Client: The target is a YdhG-like domain-containing protein from Alteromonadales: MAIEHSELMAELSSLNCRTNFTIKKITEYMLPELKEPIYLHGADKDCQLVIRPAYEVFLADLSELEGVKHKEGYFHNNEMTRFPKRVQKSLNGIHYGLAFKFSDKEAVKRFINRLISIINGG

The starting nanobody, numbered sequentially along its chain, is: DVQLVESGGGLVQPGGSLRLSCAASGFTISNYPLGWFRQAPGKEREFIGAIRRRTNRTYYAVSEKGRFTISRDNSKNTLYLQMNSLRPEDTAVYYCAATTHRHTADGDMIQKYYWGQGTLVTVSS

Backbone model:
């Protein structure tokens, strides 16, 4: 079972994440009261949240959450402009991050709350 | 001073095993999330896996699944990477890392990684 894109957007809004822009299938959200972006990518039931690759050492903490699945490897997309670049097939590199899929809006809530806790040192 | 020092690298034949160590000083490693990374010549850094702070729960990149094991010995303040069934493509400099997070009064997130100097693993016949 996978969350719909519209449901994921609604849950991010209910958690007070603010949007900065939407370009193509990428929407940049800001975490509540933090200057930390995350990206929503996709449409319909093929959607995911993408966070900074610097959170790799927290994958154990994030992947244990019910209904949250880390997509193996990195997601690359040039619209994630606040994330670092990684050389792929291009000399200039492509922005990249860690992608996660969700079963329902409760999984999204657990993920966002855990990410905020990680950022605040909890 | 916060310091991480990797050791245990060397030359090993394909199919062999090697255990890497990461000795920490200046902090208690069980209080921090810890990870292993590697960087092959001419390639970007690659995540291998991580161990959750204060527990023994681990997470591994799928490509390393089943061959590598991460563990921590809190009494020695040391992180380990056990590597089995080694292949030539595992040749890389291996790094351990610890990270911290905090935010400023303005809400900016500051994340700091502490890295070791690395230890070279060469898998060659």
């Amino acid at each position: 079972m996978a969350i719909e894109h519209s449901e994921l957007m609604a849950e991010l809004s209910s958690l007070n994440c603010r949007t900065n822009f939407t370009i193509k299938k990428i929407t940049e959200y800001m975490l509540p009261e933090l200057k930390e972006p995350i990206y929503l990518h996709g449409a319909d039931k093929d959607c995911q949240l993408v966070i900074r690759p610097a959170y790799e050492v927290f994958l154990a903490d994030l992947s244990e959450l019910e209904g949250v699945k880390h997509k193996e490897g990195y997601f690359h997309n040039n619209e994630m402009t606040r994330f670092p670049k990684r050389v792929q097939k291009s000399l200039n590199g492509i922005h990249y991050g860690l992608a996660f899929k969700f079963s329902d809006k409760e999984a999204v809530k657990r993920f966002i709350n855990r990410l905020i806790s990680i950022i605040n040192g909890g | 001073d916060v310091q991480l020092v990797e050791s245990g690298g060397g030359l090993v034949q394909p199919g062999g095993s090697l255990r890497l160590s990461c000795a920490a000083s200046g902090f208690t490693i069980s209080n921090y999330p810890l990870g292993w990374f590697r960087q092959a010549p001419g390639k970007e850094r690659e995540f291998i896996g991580a161990i959750r702070r204060r527990t023994n729960r681990t997470y591994y990149a799928v490509s390393e699944k089943g061959r590598f094991t991460i563990s921590r010995d809190n009494s020695k303040n040391t992180l380990y990477l056990q590597m089995n069934s080694l292949r030539p493509e595992d040749t890389a400099v291996y790094y351990c890392a610890a990270t911290t997070h905090r935010h400023t009064a303005d809400g900016d997130m500051i994340q700091k990684y502490y890295w070791g100097q690395g230890t070279l693993v060469t898998v060659s016949s």

Consultant: All structures and binding effects here are computed estimates, and none has been tested experimentally.

Client: The binder's Ala50, in CDR2, rests against target Val57. Should I expect Ala50→His to boost binding?

Consultant: No, expect a steep decline. The variant has no reliable modeled placement on the target, perhaps because a ring cannot fit where a methyl group sits. The starting design remains the running best.

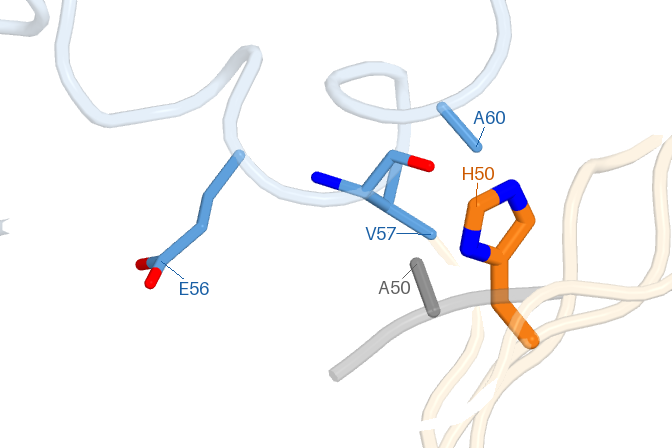
Ala50→His near target Glu56, Val57 and Ala60, with the old side chain gray, the new one orange and target residues blue. In every panel, a dashed line is a polar contact in that particular model; the description keeps to bonds found in a majority of the models.

Client: Arg52 in CDR2 forms salt bridges with target Asp61 and Glu64, though it also lies near the target's positive Arg114. Does Arg52→Tyr make the binder less effective?

Consultant: Yes, it is predicted to be less effective, and its bound position is uncertain. Neutral tyrosine cannot form those salt bridges, which probably outweighs any relief from repulsion.

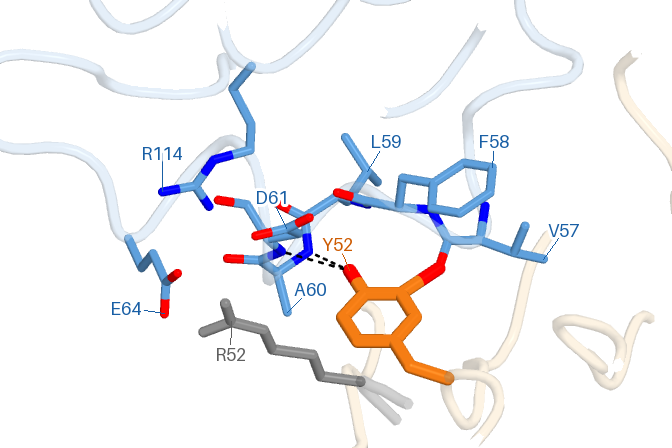
Arg52→Tyr near target Asp61, Glu64 and Arg114.

Client: Tyr59 in CDR2 lies against target Leu59, Ala60, Ser63 and His70, hydrogen-bonding to the histidine. Is the Tyr59→Asn variant predicted to bind more strongly?

Consultant: No, it appears to bind more weakly, with no convincing modeled complex. Asparagine can form hydrogen bonds, but is probably too small to cover this patch.

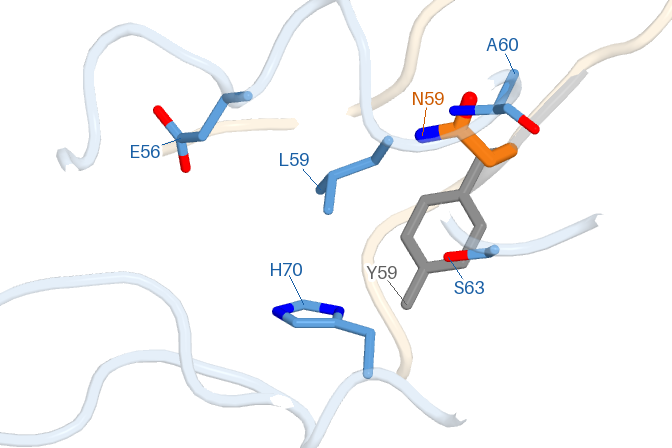
Tyr59→Asn, overlaid on the earlier pose, near target Leu59, Ala60, Ser63 and His70.

Client: Gly107 in CDR3 shares a backbone-to-backbone hydrogen bond with target Lys35. Should I expect Gly107→Glu to boost binding?

Consultant: No, expect little change. The glutamate only grazes Lys35, and binder Asp108 loses its salt bridge to that lysine. Binder His101 and His103 also stop packing against target Phe58 and Asn120, respectively. Why these losses cost so little is unclear, and the mutation is not kept.

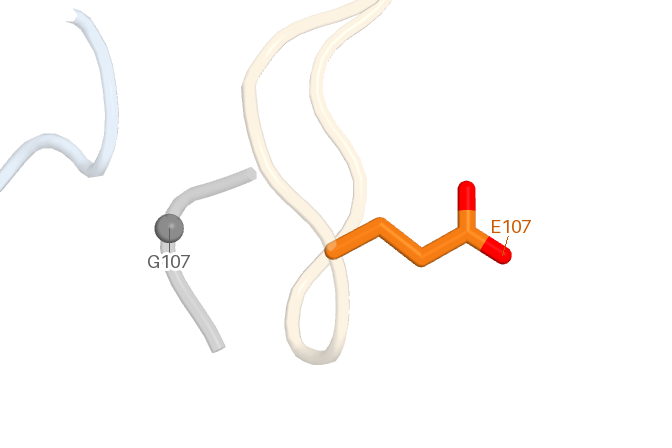
Gly107→Glu, with the old binder overlaid on the new pose and no target residue close enough to draw.

Client: Arg53 in CDR2 hydrogen-bonds to the backbone of Gly122, at the end of the target chain. Does Arg53→Pro render the binder less effective?

Consultant: Yes, it is predicted to be far less effective, and no dependable bound arrangement emerges. Proline removes a long, positive side chain and restricts the backbone, either of which could unsettle this loop.

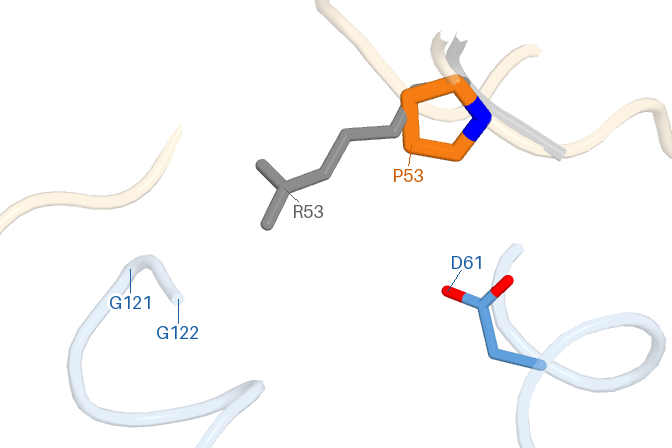
Arg53→Pro, overlaid on the earlier pose, near target Asp61, Gly121 and Gly122.

Client: Asp108 in CDR3 touches target Lys35 and forms a salt bridge with it. Is the Asp108→Glu variant predicted to bind more strongly?

Consultant: Yes, its modeled binding is stronger, making it the running best. Glu108 still touches Lys35, but the salt bridge now comes from binder Asp106. The longer side chain may let this acidic stretch settle differently around the lysine, an effect that could depend on the neighboring residues.

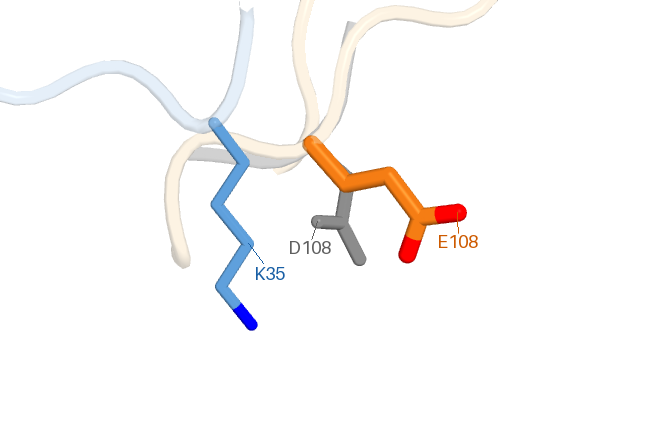
Asp108→Glu beside target Lys35.

Client: With Glu108 in place, binder Arg52 still pairs with target Asp61 and Glu64. Should I expect Arg52→Phe to boost binding?

Consultant: No, expect a large drop, with the binder's placement left in doubt. Phenylalanine offers the two carboxylates neither a positive charge nor a hydrogen bond donor. Together with the tyrosine result, this suggests that aromatic bulk is a poor substitute for charge beside this acidic helix.

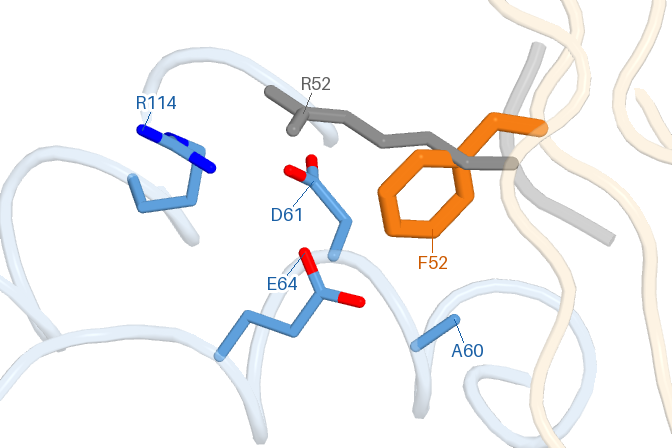
Arg52→Phe near target Ala60, Asp61, Glu64 and Arg114.

Client: Back at binder Arg53, with its hydrogen bond to target Gly122, does Arg53→Ser make the binder less effective?

Consultant: Yes, much less effective in the prediction, which again yields no trustworthy complex. Serine leaves the backbone free, so proline's rigidity cannot explain both results. The shared loss of arginine's length or charge is a likelier cause.

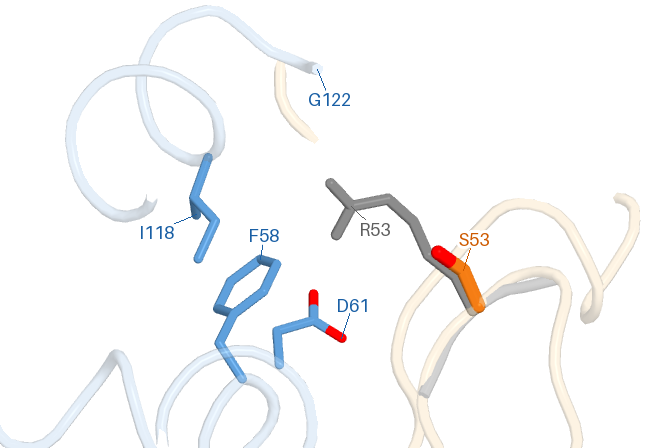
Arg53→Ser, overlaid on the earlier pose, near target Phe58, Asp61, Ile118 and Gly122.

Client: Gly35 in CDR1 only brushes target Val57. Is the Gly35→Asp variant predicted to bind more strongly?

Consultant: No, its computed binding is far weaker, and where it would sit is unclear. Aspartate probably crowds a tight space and puts a charge beside a hydrophobic side chain, where shedding water is costly. The Glu108 design is still the running best.

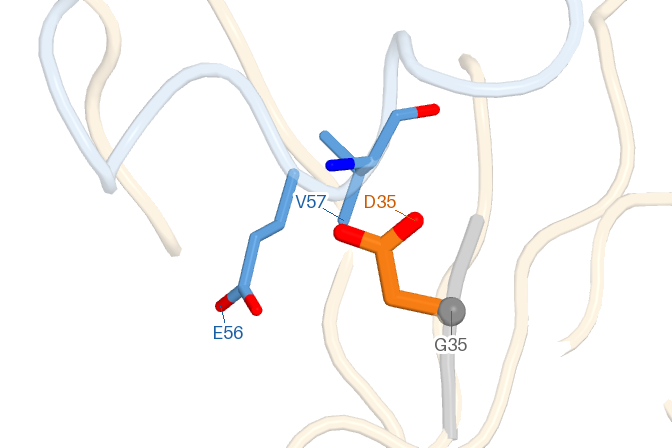
Gly35→Asp, overlaid on the earlier pose, near target Glu56 and Val57.

Client: In the running best, His101 in CDR3 nestles against target Phe58, Ile118 and Ile119, and hydrogen-bonds to the backbone of both isoleucines. Should I expect His101→Tyr to boost binding?

Consultant: No, expect a decline. Tyrosine touches the same residues and also reaches target Tyr55, but the hydrogen bonds disappear, and binder Phe37 loses contact with target Glu56. The larger ring may fit awkwardly and nudge the rest of the interface.

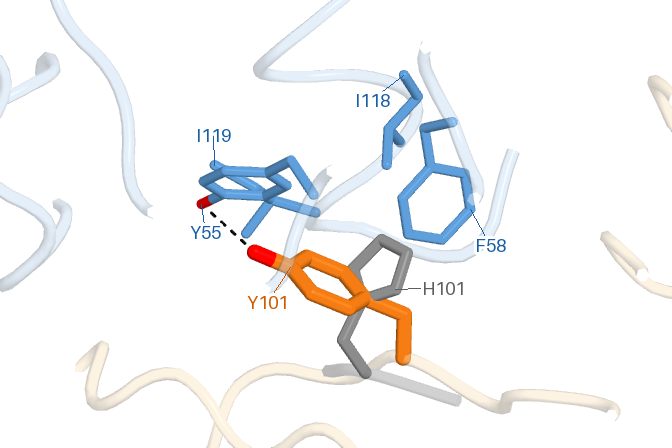
His101→Tyr among target Tyr55, Phe58, Ile118 and Ile119.

Client: At that same histidine, with its packing and backbone hydrogen bonds, does His101→Val render the binder less effective?

Consultant: No, it is predicted to be more effective, and Val101 joins Glu108 in the running best. Valine contacts target Phe58 and Ile119 without histidine's hydrogen bonds, so their loss alone is unlikely to explain the tyrosine result. This hydrophobic patch seems to prefer a compact, nonpolar side chain.

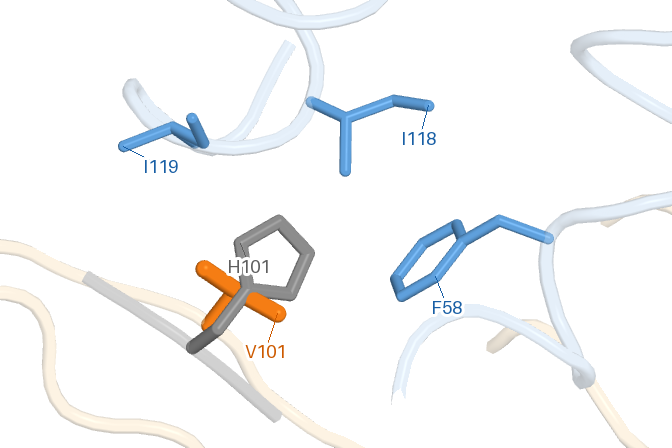
His101→Val near target Phe58, Ile118 and Ile119.

Client: Further along CDR3, Glu108 touches target Lys35, Met109 lies against target Glu36 and Ile119, and Gln111 contacts target Ala54 and hydrogen-bonds to its backbone. Is the Glu108→Asp/Met109→Pro/Gln111→Val variant predicted to bind more strongly?

Consultant: Yes, the prediction is stronger binding. All three mutations enter the running best, which returns position 108 to its starting aspartate. Asp108 still touches Lys35, Pro109 adds Lys35 to the contacts methionine had, and Val111 gives up the hydrogen bond while resting against target Ala54 and Tyr55.

Nearby, binder His103 leaves target Leu34 and Asn120 and hydrogen-bonds to the backbone of Ile119, while the backbone of binder Asp106 bonds to Lys35. Proline may steady the loop, and valine may suit the nonpolar surface, but the gain cannot be assigned to any one mutation.

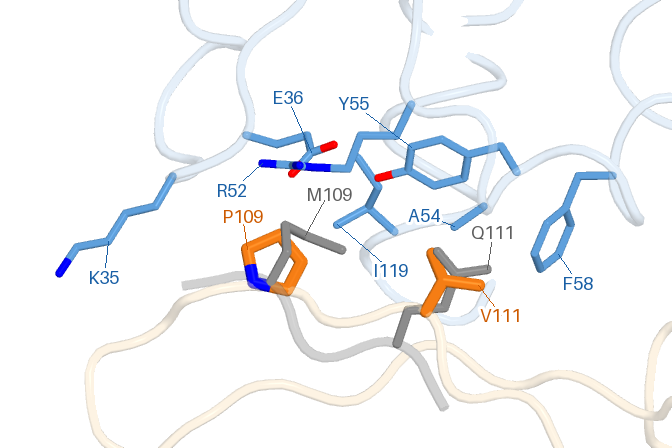
Met109→Pro/Gln111→Val near target Lys35, Glu36, Ala54, Tyr55 and Ile119.

Client: Thr99, near the start of CDR3, sits against target Val57. Should I expect Thr99→Ala to boost binding?

Consultant: Yes, a boost is expected, and this becomes the running best. Alanine keeps the Val57 contact. Binder Tyr113 gains a hydrogen bond to that valine's backbone, binder Tyr59 gains one to target Glu72, and binder Arg57 now packs against target Glu64. In exchange, binder Glu44 loses its hydrogen bond to the backbone of target Val87, and binder Asp108 parts from target Lys35. A smaller side chain without a hydroxyl may let the binder seat more comfortably around Val57.

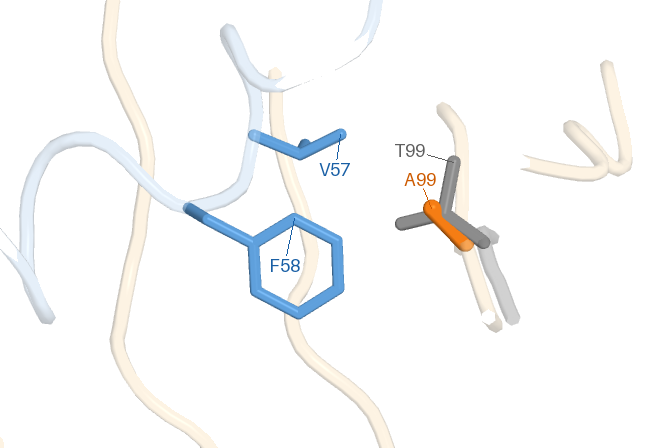
Thr99→Ala beside target Val57 and Phe58.

Client: Pro33 in CDR1 leans on target Val57 and Phe58. Does Pro33→Ser make the binder less effective?

Consultant: No, it is predicted to be about equally effective, so proline stays. Serine keeps the Phe58 contact and trades Val57 for a hydrogen bond to target Asp61. Binder Ala99 now reaches Phe58, while binder Arg57 stops packing against target Glu64. These gains and losses may roughly cancel.

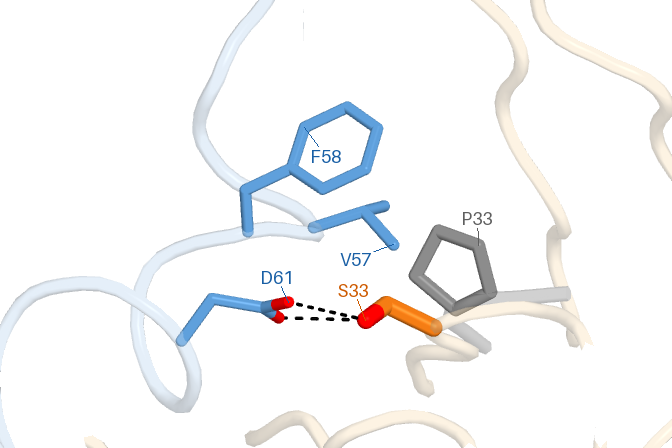
Pro33→Ser near target Val57, Phe58 and Asp61.

Client: Binder Arg53 still hydrogen-bonds to the backbone of target Gly122. Is the Arg53→Lys variant predicted to bind more strongly?

Consultant: No, its modeled binding appears comparable, and arginine is retained. Lysine makes no consistent contact with the target, so the Gly122 hydrogen bond looks dispensable. Given how poorly proline and serine fare in earlier designs, a long, positive side chain seems to be what matters, though the contacts do not show why.

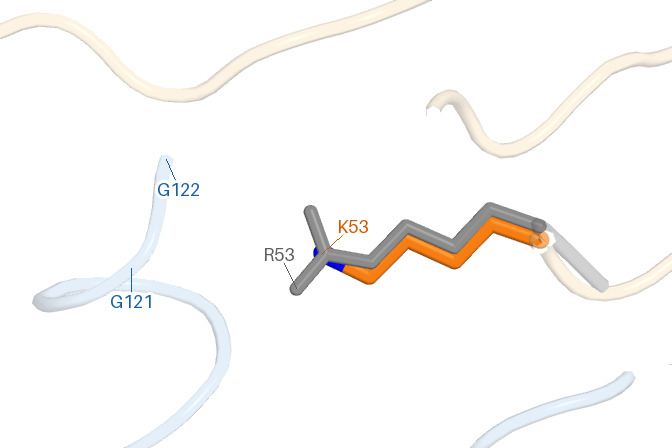
Arg53→Lys near target Gly121 and Gly122.

Client: In CDR2, Arg52 forms salt bridges with target Asp61 and Glu64, and Arg57 also pairs with Glu64. In CDR3, Pro109 touches target Lys35, Glu36 and Ile119. Should I expect Arg52→Tyr/Arg57→Val/Pro109→Gln to boost binding?

Consultant: No, expect a sharp decline, with no credible bound structure. The variant removes both positive partners of the acidic helix along with the proline that may shape CDR3. Arg52→Tyr is unfavorable by itself in the starting design and probably contributes, but the effects of the other two cannot be separated.

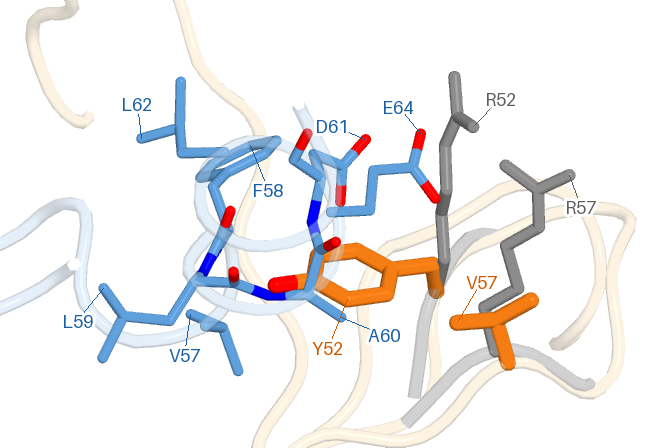
Arg52→Tyr/Arg57→Val, overlaid on the earlier pose, near target Ala60, Asp61 and Glu64.

Client: Which design comes out best overall?

Consultant: The one carrying Thr99→Ala/His101→Val/Met109→Pro/Gln111→Val, all in CDR3. It is predicted to bind far better than the start, and its interface is modeled with confidence. Its sequence is: DVQLVESGGGLVQPGGSLRLSCAASGFTISNYPLGWFRQAPGKEREFIGAIRRRTNRTYYAVSEKGRFTISRDNSKNTLYLQMNSLRPEDTAVYYCAAATVRHTADGDPIVKYYWGQGTLVTVSS

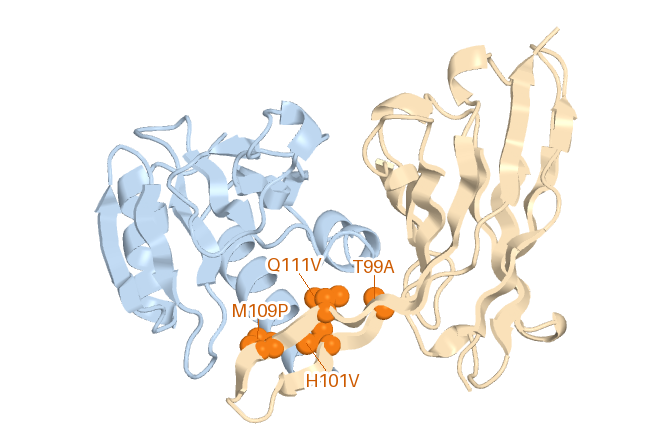
The whole final complex, with the target pale blue, the binder pale orange and the side chains that differ from the start as orange spheres.

Client: What does this target want from a binder?

Consultant: The predictions favor small residues around target Val57, namely binder Gly35, Ala50 and Ala99, with the aromatic Phe37 and Tyr113 also in contact. They favor a compact, nonpolar residue at binder position 101, facing target Phe58, Ile118 and Ile119. Binder Asp108, Pro109 and Val111 are favored as a set, with the proline against target Lys35, Glu36 and Ile119 and the valine against target Ala54 and Tyr55.

In CDR2, they favor positive charge opposite target Asp61 and Glu64, supplied by Arg52 and Arg57, along with arginine or lysine at position 53. Binder Tyr59 is worth keeping for its broad packing and its hydrogen bonds to target His70 and Glu72.

Serine at binder position 33 and glutamate at 107 appear tolerated but bring no gain. The predictions argue against histidine at 50, aspartate at 35, aromatic rings at 52, proline or serine at 53, asparagine at 59 and tyrosine at 101.